# Shaping a nanobody against riboflavin kinase/FMN adenylyltransferase

The surface this nanobody covers is made of helices and the loops and strand beside them, with hydrophobic side chains lying among charged ones. It belongs to a bifunctional riboflavin kinase/FMN adenylyltransferase from Rikenellaceae, and the sequence may be just one domain of that enzyme.

Target: MRVFHGFDALPHFVRPAVTVGSYDGVHLGHRALIGRLIAEARANGGESIVLTFEPHPRITLGKAEGLRLLTTLDEKTALLEELGVDNVIVIPFDRAFSALSGEEFADDYLIGKVGAETLVAGYNHRFGHDRIDCDTLAASGRLRVVKVGPCRVDGEHVSSTVIRRLLDEGKTAEAELLLGYSLQTEK

Starting nanobody: QVQLVESGGGLVQAGGSLRLSCAASGFTVSTNVMWWYRQAPGKEREWVAAISSRGSFTWYADSVKGRFTISRDNAKNTVYLQMNSLKPEDTAVYYCNVRMPGGPGQPYDYWGQGTQVTVSA

Every structure and binding outcome here comes from computation, and none has been measured. Residues are numbered sequentially along each chain, without an antibody numbering scheme. Each step changes the binder and compares it with the template, the best design so far.

## 1. p.Arg54Tyr + p.Ser56Gly + p.Phe57Met

In CDR2, Arg54 rests on target Glu82, Ser56 grazes it, and Phe57 lies against target Arg31, Glu82 and Leu83. What do these changes do to the strength of the complex?

They are predicted to weaken it, and the template stays. No reliable binding pose emerges. Flexible methionine may be a poor substitute for a flat ring, though any of the changes could be responsible.

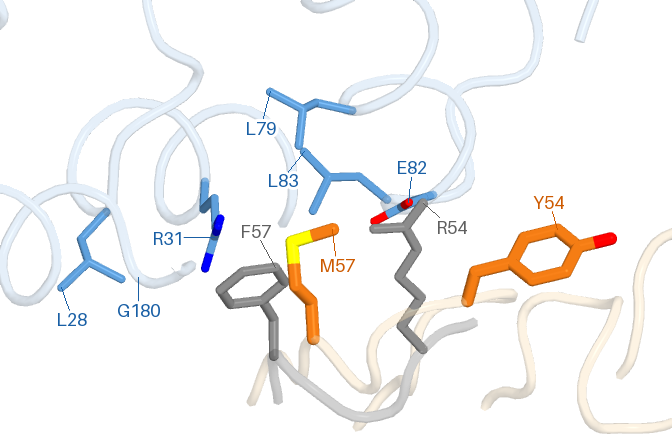
Changes p.Phe57Met and p.Arg54Tyr near target Arg31, Glu82 and Leu83, with old side chains gray, new ones orange and target residues blue. These views use one predicted model apiece and draw its polar contacts as dashes; the description keeps to bonds found in a majority of the models.

## 2. p.Trp35Glu + p.Ser52Arg

Binder Trp35 packs against target Ile38 and Arg42, while Ser52 hydrogen-bonds to target Glu82. Does this variant gain or lose affinity?

It loses predicted affinity and is dropped. The model cannot place it with confidence. Both new charges look complementary, but glutamate gives up a broad hydrophobic face, and arginine may not fit where serine sits.

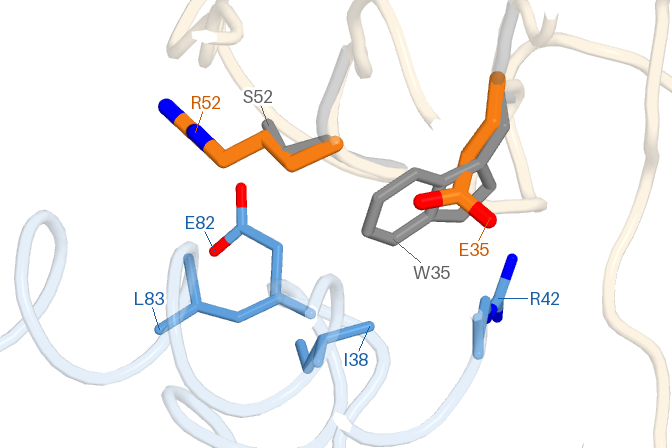
Changes p.Ser52Arg and p.Trp35Glu overlaid on the template's pose, with target Ile38, Arg42 and Glu82.

## 3. p.Ser53Thr + p.Asn97Ile

Binder Ser53 bonds backbone to backbone with target Glu82, and Asn97 in CDR3 hydrogen-bonds to target Arg42. Do these changes reduce affinity?

Yes, modelled affinity seems to decrease, so the template stands. The pose becomes uncertain. Isoleucine's side chain cannot accept a hydrogen bond, and threonine's branch may crowd the loop.

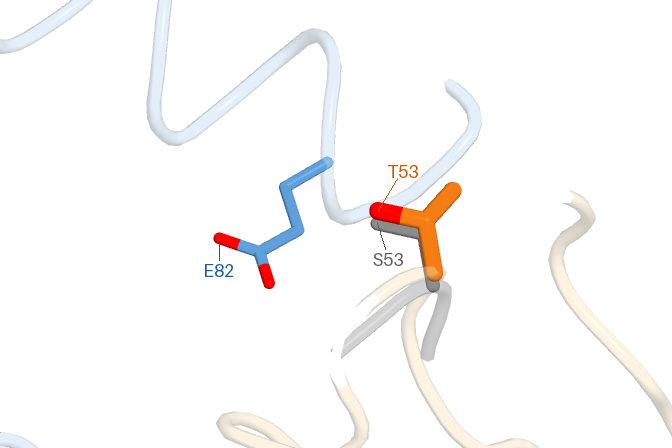
Change p.Ser53Thr beside target Glu82.

## 4. p.Phe57His + p.Arg99His

Phe57 covers target Arg31, Glu82 and Leu83. Arg99 in CDR3 forms a salt bridge with target Asp86, bonds to the backbone of Gly46 and lies against Arg42, despite their like charges. Gain, loss or no change?

A predicted loss, and neither histidine is kept. No dependable pose is found. Histidine is more polar than phenylalanine, and it probably lacks the reach and charge to replace arginine.

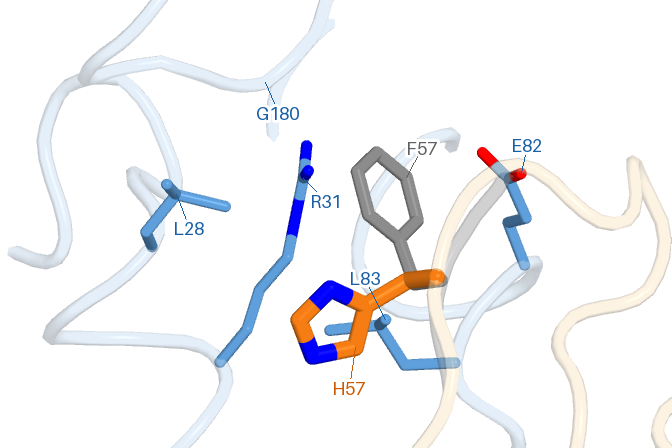
Change p.Phe57His on the template's pose, near target Arg31, Glu82 and Leu83.

## 5. p.Phe57Leu + p.Arg99Ser

Again the changes fall on the ring over target Leu83 and the arginine paired with target Asp86. What do leucine and serine do to the complex?

They weaken it in the prediction, leaving the template as it is. Placement is again unreliable. Leucine preserves hydrophobicity, so ring shape, the salt bridge or both may be what is missing.

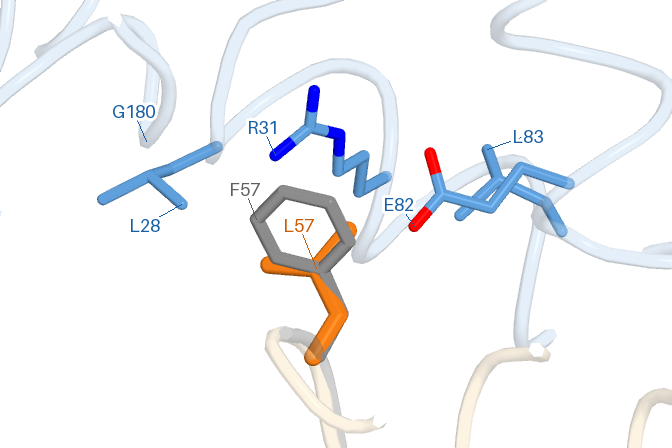
Change p.Phe57Leu on the template's pose, near target Arg31, Glu82 and Leu83.

## 6. p.Pro101Val + p.Pro104Arg

Neither of these CDR3 prolines touches the target consistently. Is affinity gained or lost by replacing them?

Predicted affinity is gained, and this becomes the template. Val101 still has no steady partner, and Arg104 only brushes target Arg2. The contacts do not explain the gain, though removing prolines may let the loop settle differently.

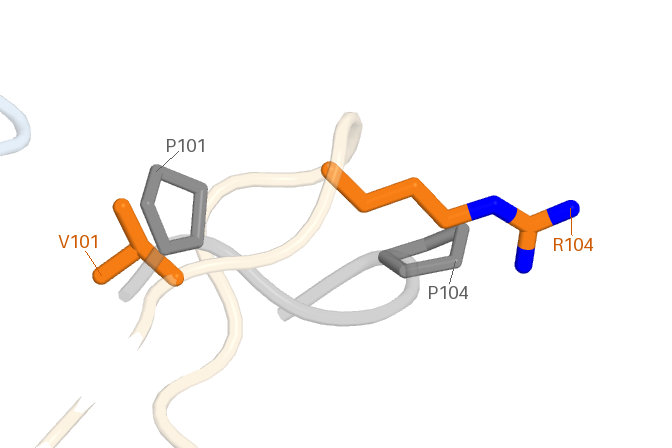
Changes p.Pro104Arg and p.Pro101Val, with no target residue near enough to draw.

## 7. p.Gly55Arg + p.Ser56Gly

In the current template, Gly55 of CDR2 scarcely meets target Glu82, while Ser56 hydrogen-bonds to it. Do these changes reduce affinity?

No, computed affinity seems to increase, and both are carried forward. Arg55 packs against Glu82, adding a salt bridge and a backbone hydrogen bond, and Phe57 reaches target Tyr181. The charge pairing plausibly outweighs the bonds to Glu82 that binder positions 52 and 56 lose, although the glycine may contribute too.

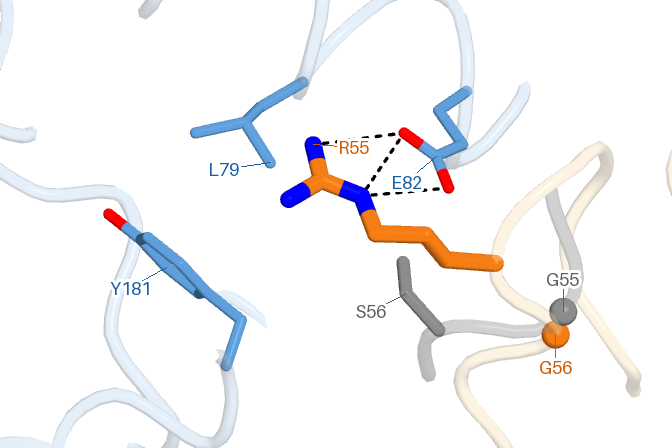
Changes p.Gly55Arg and p.Ser56Gly near target Leu79, Glu82 and Tyr181, with the old binder laid onto the new pose.

## 8. p.Ser53Ala + p.Pro107Leu

Ser53 hydrogen-bonds to the backbone of target Glu82, and Pro107 in CDR3 rests on target Glu47. Gain, loss or no change?

The prediction is a loss, so the template holds. Ala53 retains the bond between backbones, Leu107 extends to target Asp86, and binder Tyr37 bonds to target Arg42. However, the hydroxyl at 53 is gone and Ser52 stops packing on Glu82. Those losses may matter, but the contacts give no clear explanation.

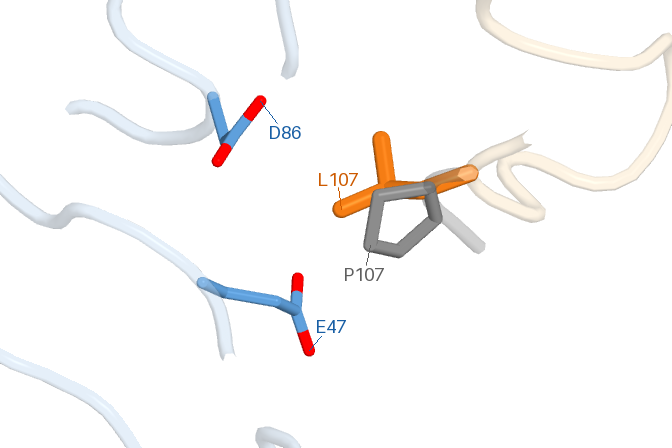
Change p.Pro107Leu beside target Glu47 and Asp86.

## 9. p.Ser52Lys + p.Arg54Trp

Ser52 nestles against target Glu82 and Leu83. Arg54 lies on Glu82 and bonds to the backbone of target Ala78. What happens to the strength of the complex?

It falls sharply in the prediction, and the variant is discarded. No credible pose remains. Lysine may overfill a small space, while tryptophan removes a positive charge beside an acid.

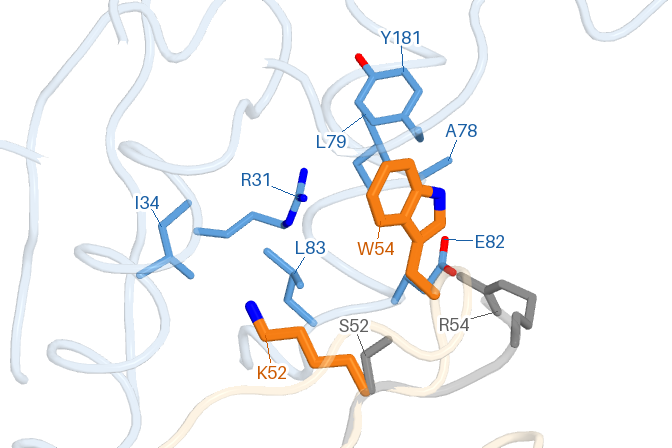
Changes p.Ser52Lys and p.Arg54Trp on the template's pose, near target Ala78, Glu82 and Leu83.

## 10. p.Arg55Asn + p.Arg99Pro

These binder arginines form salt bridges with target Glu82 and Asp86, respectively. Does the variant gain or lose affinity?

It loses a great deal of predicted affinity and goes no further. The model finds no convincing placement. Neither replacement is charged, so both salt bridges are presumably forfeited, and proline may also distort CDR3.

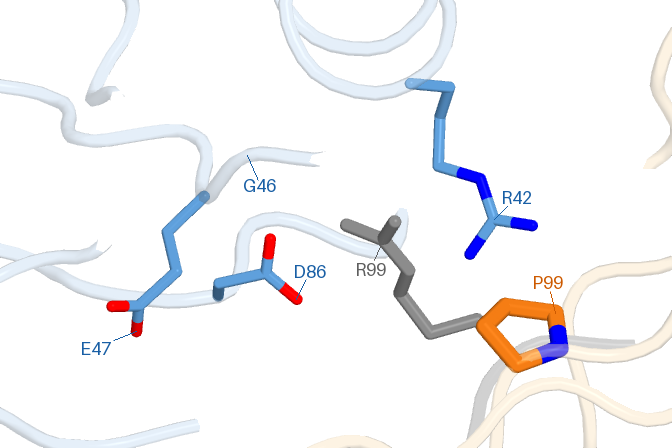
Change p.Arg99Pro near target Arg42, Gly46 and Asp86.

## 11. p.Gly56Leu + p.Asn97His

Binder Gly56 only skims target Glu82, and Asn97 now only skims target Arg42. Do larger residues here reduce affinity?

Yes, predicted affinity seems to decrease, and the template is retained. Leu56 finds no steady partner, and His97 remains marginal. Binder Trp35 loses target Arg42 and Pro107 loses target Glu47, suggesting that the added bulk disturbs packing elsewhere.

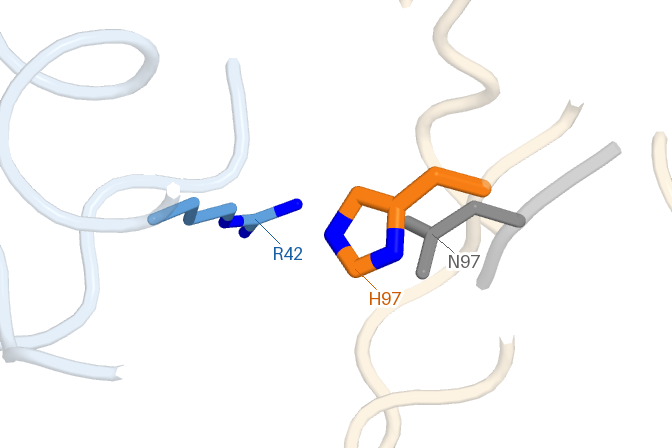
Change p.Asn97His beside target Arg42.

## 12. p.Ser52Gly + p.Ser53Gly

Ser52 packs on target Glu82 and Leu83, and Ser53 bonds to the Glu82 backbone. Gain, loss or no change?

A computed loss, so both serines stay. Gly53 keeps the bond between backbones, but Gly52 hardly reaches the target. Binder Arg54 trades packing on Glu82 for a backbone bond, and Phe57 leaves target Tyr181. The glycines probably leave CDR2 too loose.

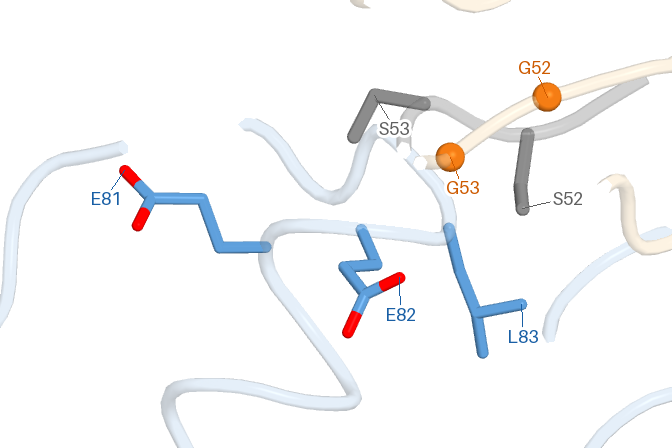
Changes p.Ser53Gly and p.Ser52Gly near target Glu81, Glu82 and Leu83.

## 13. p.Ser52Asn + p.Arg99Tyr + p.Pro107Phe

Ser52 sits against target Glu82 and Leu83, Arg99 pairs with target Asp86, and Pro107 touches target Glu47. What do these changes do to the complex?

They are predicted to weaken it greatly, and none is kept. No pose can be trusted. Tyrosine cannot form the salt bridge, and crowding at 52 or 107 could add to the cost.

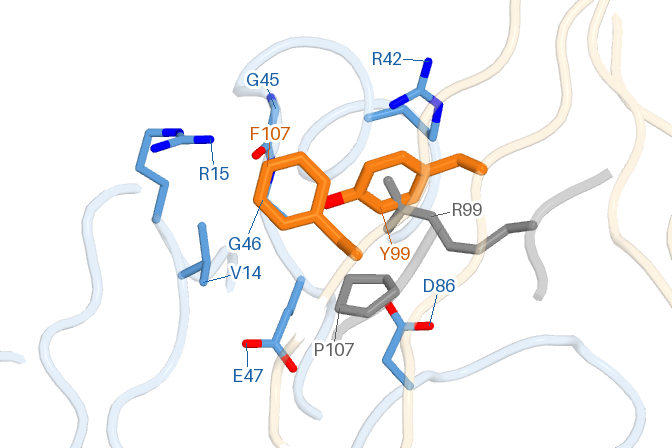
Changes p.Arg99Tyr and p.Pro107Phe near target Arg42, Glu47 and Asp86.

## 14. p.Ser53Gly + p.Arg55Lys

Both old residues hold target Glu82, Ser53 by its backbone and Arg55 partly through a salt bridge. Is affinity gained or lost?

Modelled affinity is lost, and the template continues. Lys55 keeps the packing and backbone bond but makes no salt bridge, while Gly53 barely reaches Glu82. Binder Ser52 and Arg54 gain hydrogen bonds to it, apparently without compensating. Arginine's broad charged tip may suit this acid better than lysine's.

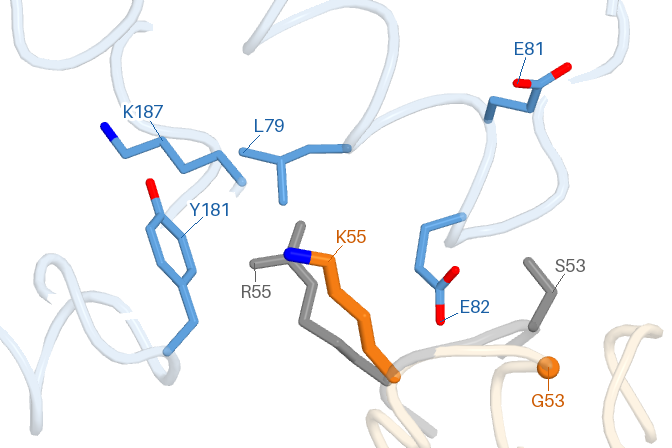
Changes p.Arg55Lys and p.Ser53Gly near target Glu82 and Tyr181.

## 15. p.Phe57Tyr + p.Arg99Leu

Phe57 now lies among target Arg31, Leu79, Glu82, Leu83 and Tyr181, while Arg99 engages target Gly46 and Asp86. Do these changes reduce affinity?

Yes, predicted affinity drops steeply, and the variant is set aside. Its placement is unresolved. Tyrosine's hydroxyl may not fit, but leucine's inability to make arginine's polar bonds could be explanation enough.

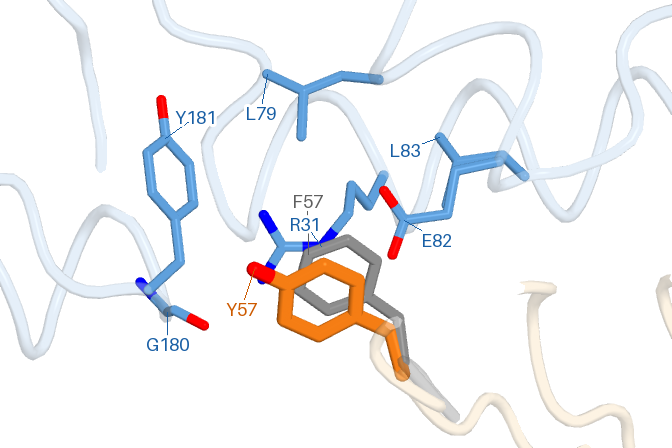
Change p.Phe57Tyr on the template's pose, among target Arg31, Leu79, Leu83 and Tyr181.

## 16. p.Phe57Asn + p.Pro107Ser

Phe57 occupies the patch around target Leu83, and Pro107 meets target Glu47. Gain, loss or no change from small polar replacements?

A large predicted loss, so the template remains. There is no reliable pose, even with Arg99 intact. This supports a role for the phenylalanine ring, though the serine could share responsibility.

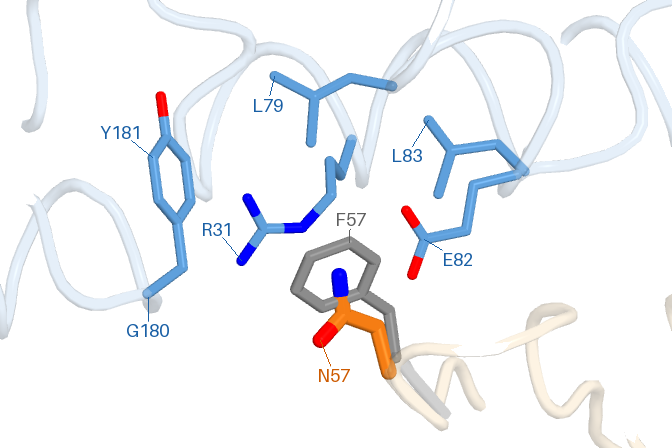
Change p.Phe57Asn on the template's pose, among target Arg31, Leu79, Leu83 and Tyr181.

## 17. p.Ser52Thr + p.Gly105Asn + p.Pro107Leu

Ser52 contacts target Glu82 and Leu83. In CDR3, Gly105 grazes target Arg2 and Pro107 rests on target Glu47. What do these changes do to the strength of the complex?

They strengthen it in the prediction, giving a new template. Thr52 packs on Leu83, Asn105 packs on Arg2 and makes a backbone bond with it, and Leu107 spans Arg2, Glu47 and Asp86. Binder Val101 reaches target Met1 and Arg2, and Tyr37 bonds to target Arg42, although Phe57 leaves target Tyr181.

A wider hold on the target's N-terminus is a likely reason. Leu107 also appears in the weaker variant of step 8, so it cannot take the credit alone.

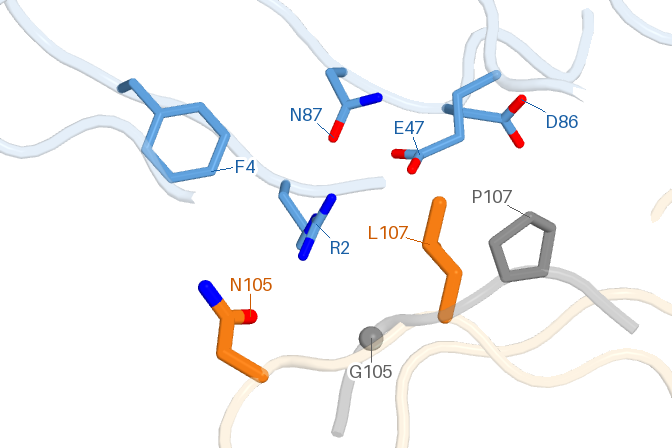
Changes p.Pro107Leu and p.Gly105Asn near target Arg2, Glu47 and Asp86.

## 18. p.Thr31Asn + p.Ser53Ala + p.Gln106Glu

Thr31 in CDR1 has no steady contact, Ser53 bonds to the backbone of target Glu82, and Gln106 brushes target Arg2. Does this variant gain or lose affinity?

Neither, as predicted affinity is about the same, and the template is kept. Asn31 stays out of contact, and Glu106 makes no salt bridge with Arg2. Ala53 packs on Glu82 and preserves the bond between backbones, so the serine hydroxyl appears dispensable in this setting.

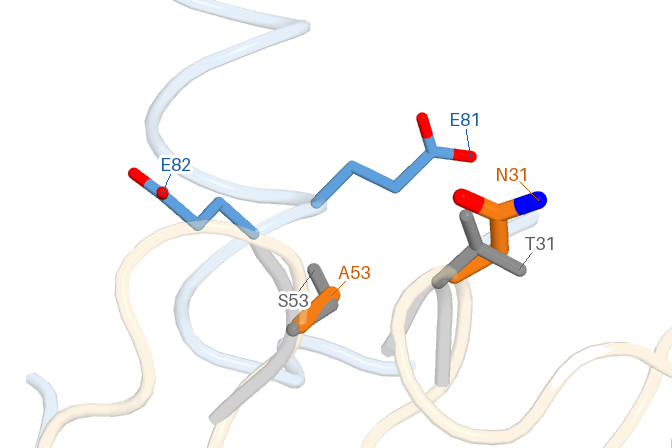
Changes p.Ser53Ala and p.Thr31Asn, with target Glu81 and Glu82.

## What the target asks of a binder

The best design is the template from step 17, which has a confidently modelled interface and is predicted to bind far better than the start. It carries p.Ser52Thr + p.Gly55Arg + p.Ser56Gly + p.Pro101Val + p.Pro104Arg + p.Gly105Asn + p.Pro107Leu.

Final nanobody: QVQLVESGGGLVQAGGSLRLSCAASGFTVSTNVMWWYRQAPGKEREWVAAITSRRGFTWYADSVKGRFTISRDNAKNTVYLQMNSLKPEDTAVYYCNVRMVGGRNQLYDYWGQGTQVTVSA

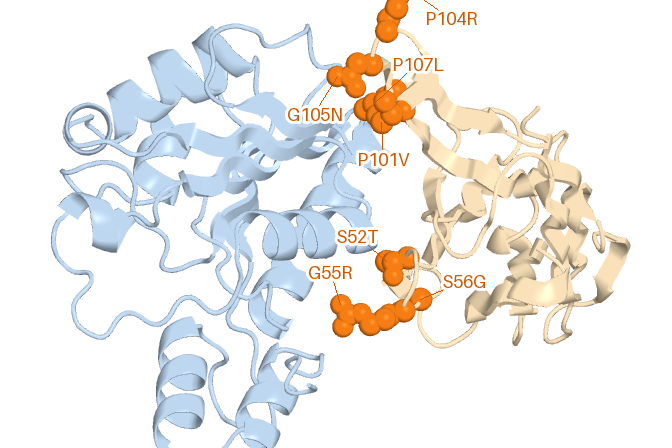
The final complex, with the target pale blue, the binder pale orange and side chains that differ from the start as orange spheres.

Because changes always come in groups, each preference is an inference. The predictions favor binder arginines facing the target's acids: Arg55 on Glu82, with Arg54 packed alongside, and Arg99 on Asp86. They favor aromatic side chains over the helices, with Phe57 on target Arg31 and Leu83, and Trp35, Trp47 and Trp59 over the stretch from target Gly35 to Arg42. Binder Tyr37 and Asn97 supply hydrogen bonds to Arg42.

In CDR2, the predictions prefer threonine or serine at 52, serine or perhaps alanine at 53 with its backbone bonded to target Glu82, and glycine at 56. In CDR3, they favor Val101, Asn105 and Leu107 together around target Arg2.

They argue against long side chains at binder position 52, glycine at 53, and replacing Phe57 or Arg99, since every variant lacking either loses its dependable pose.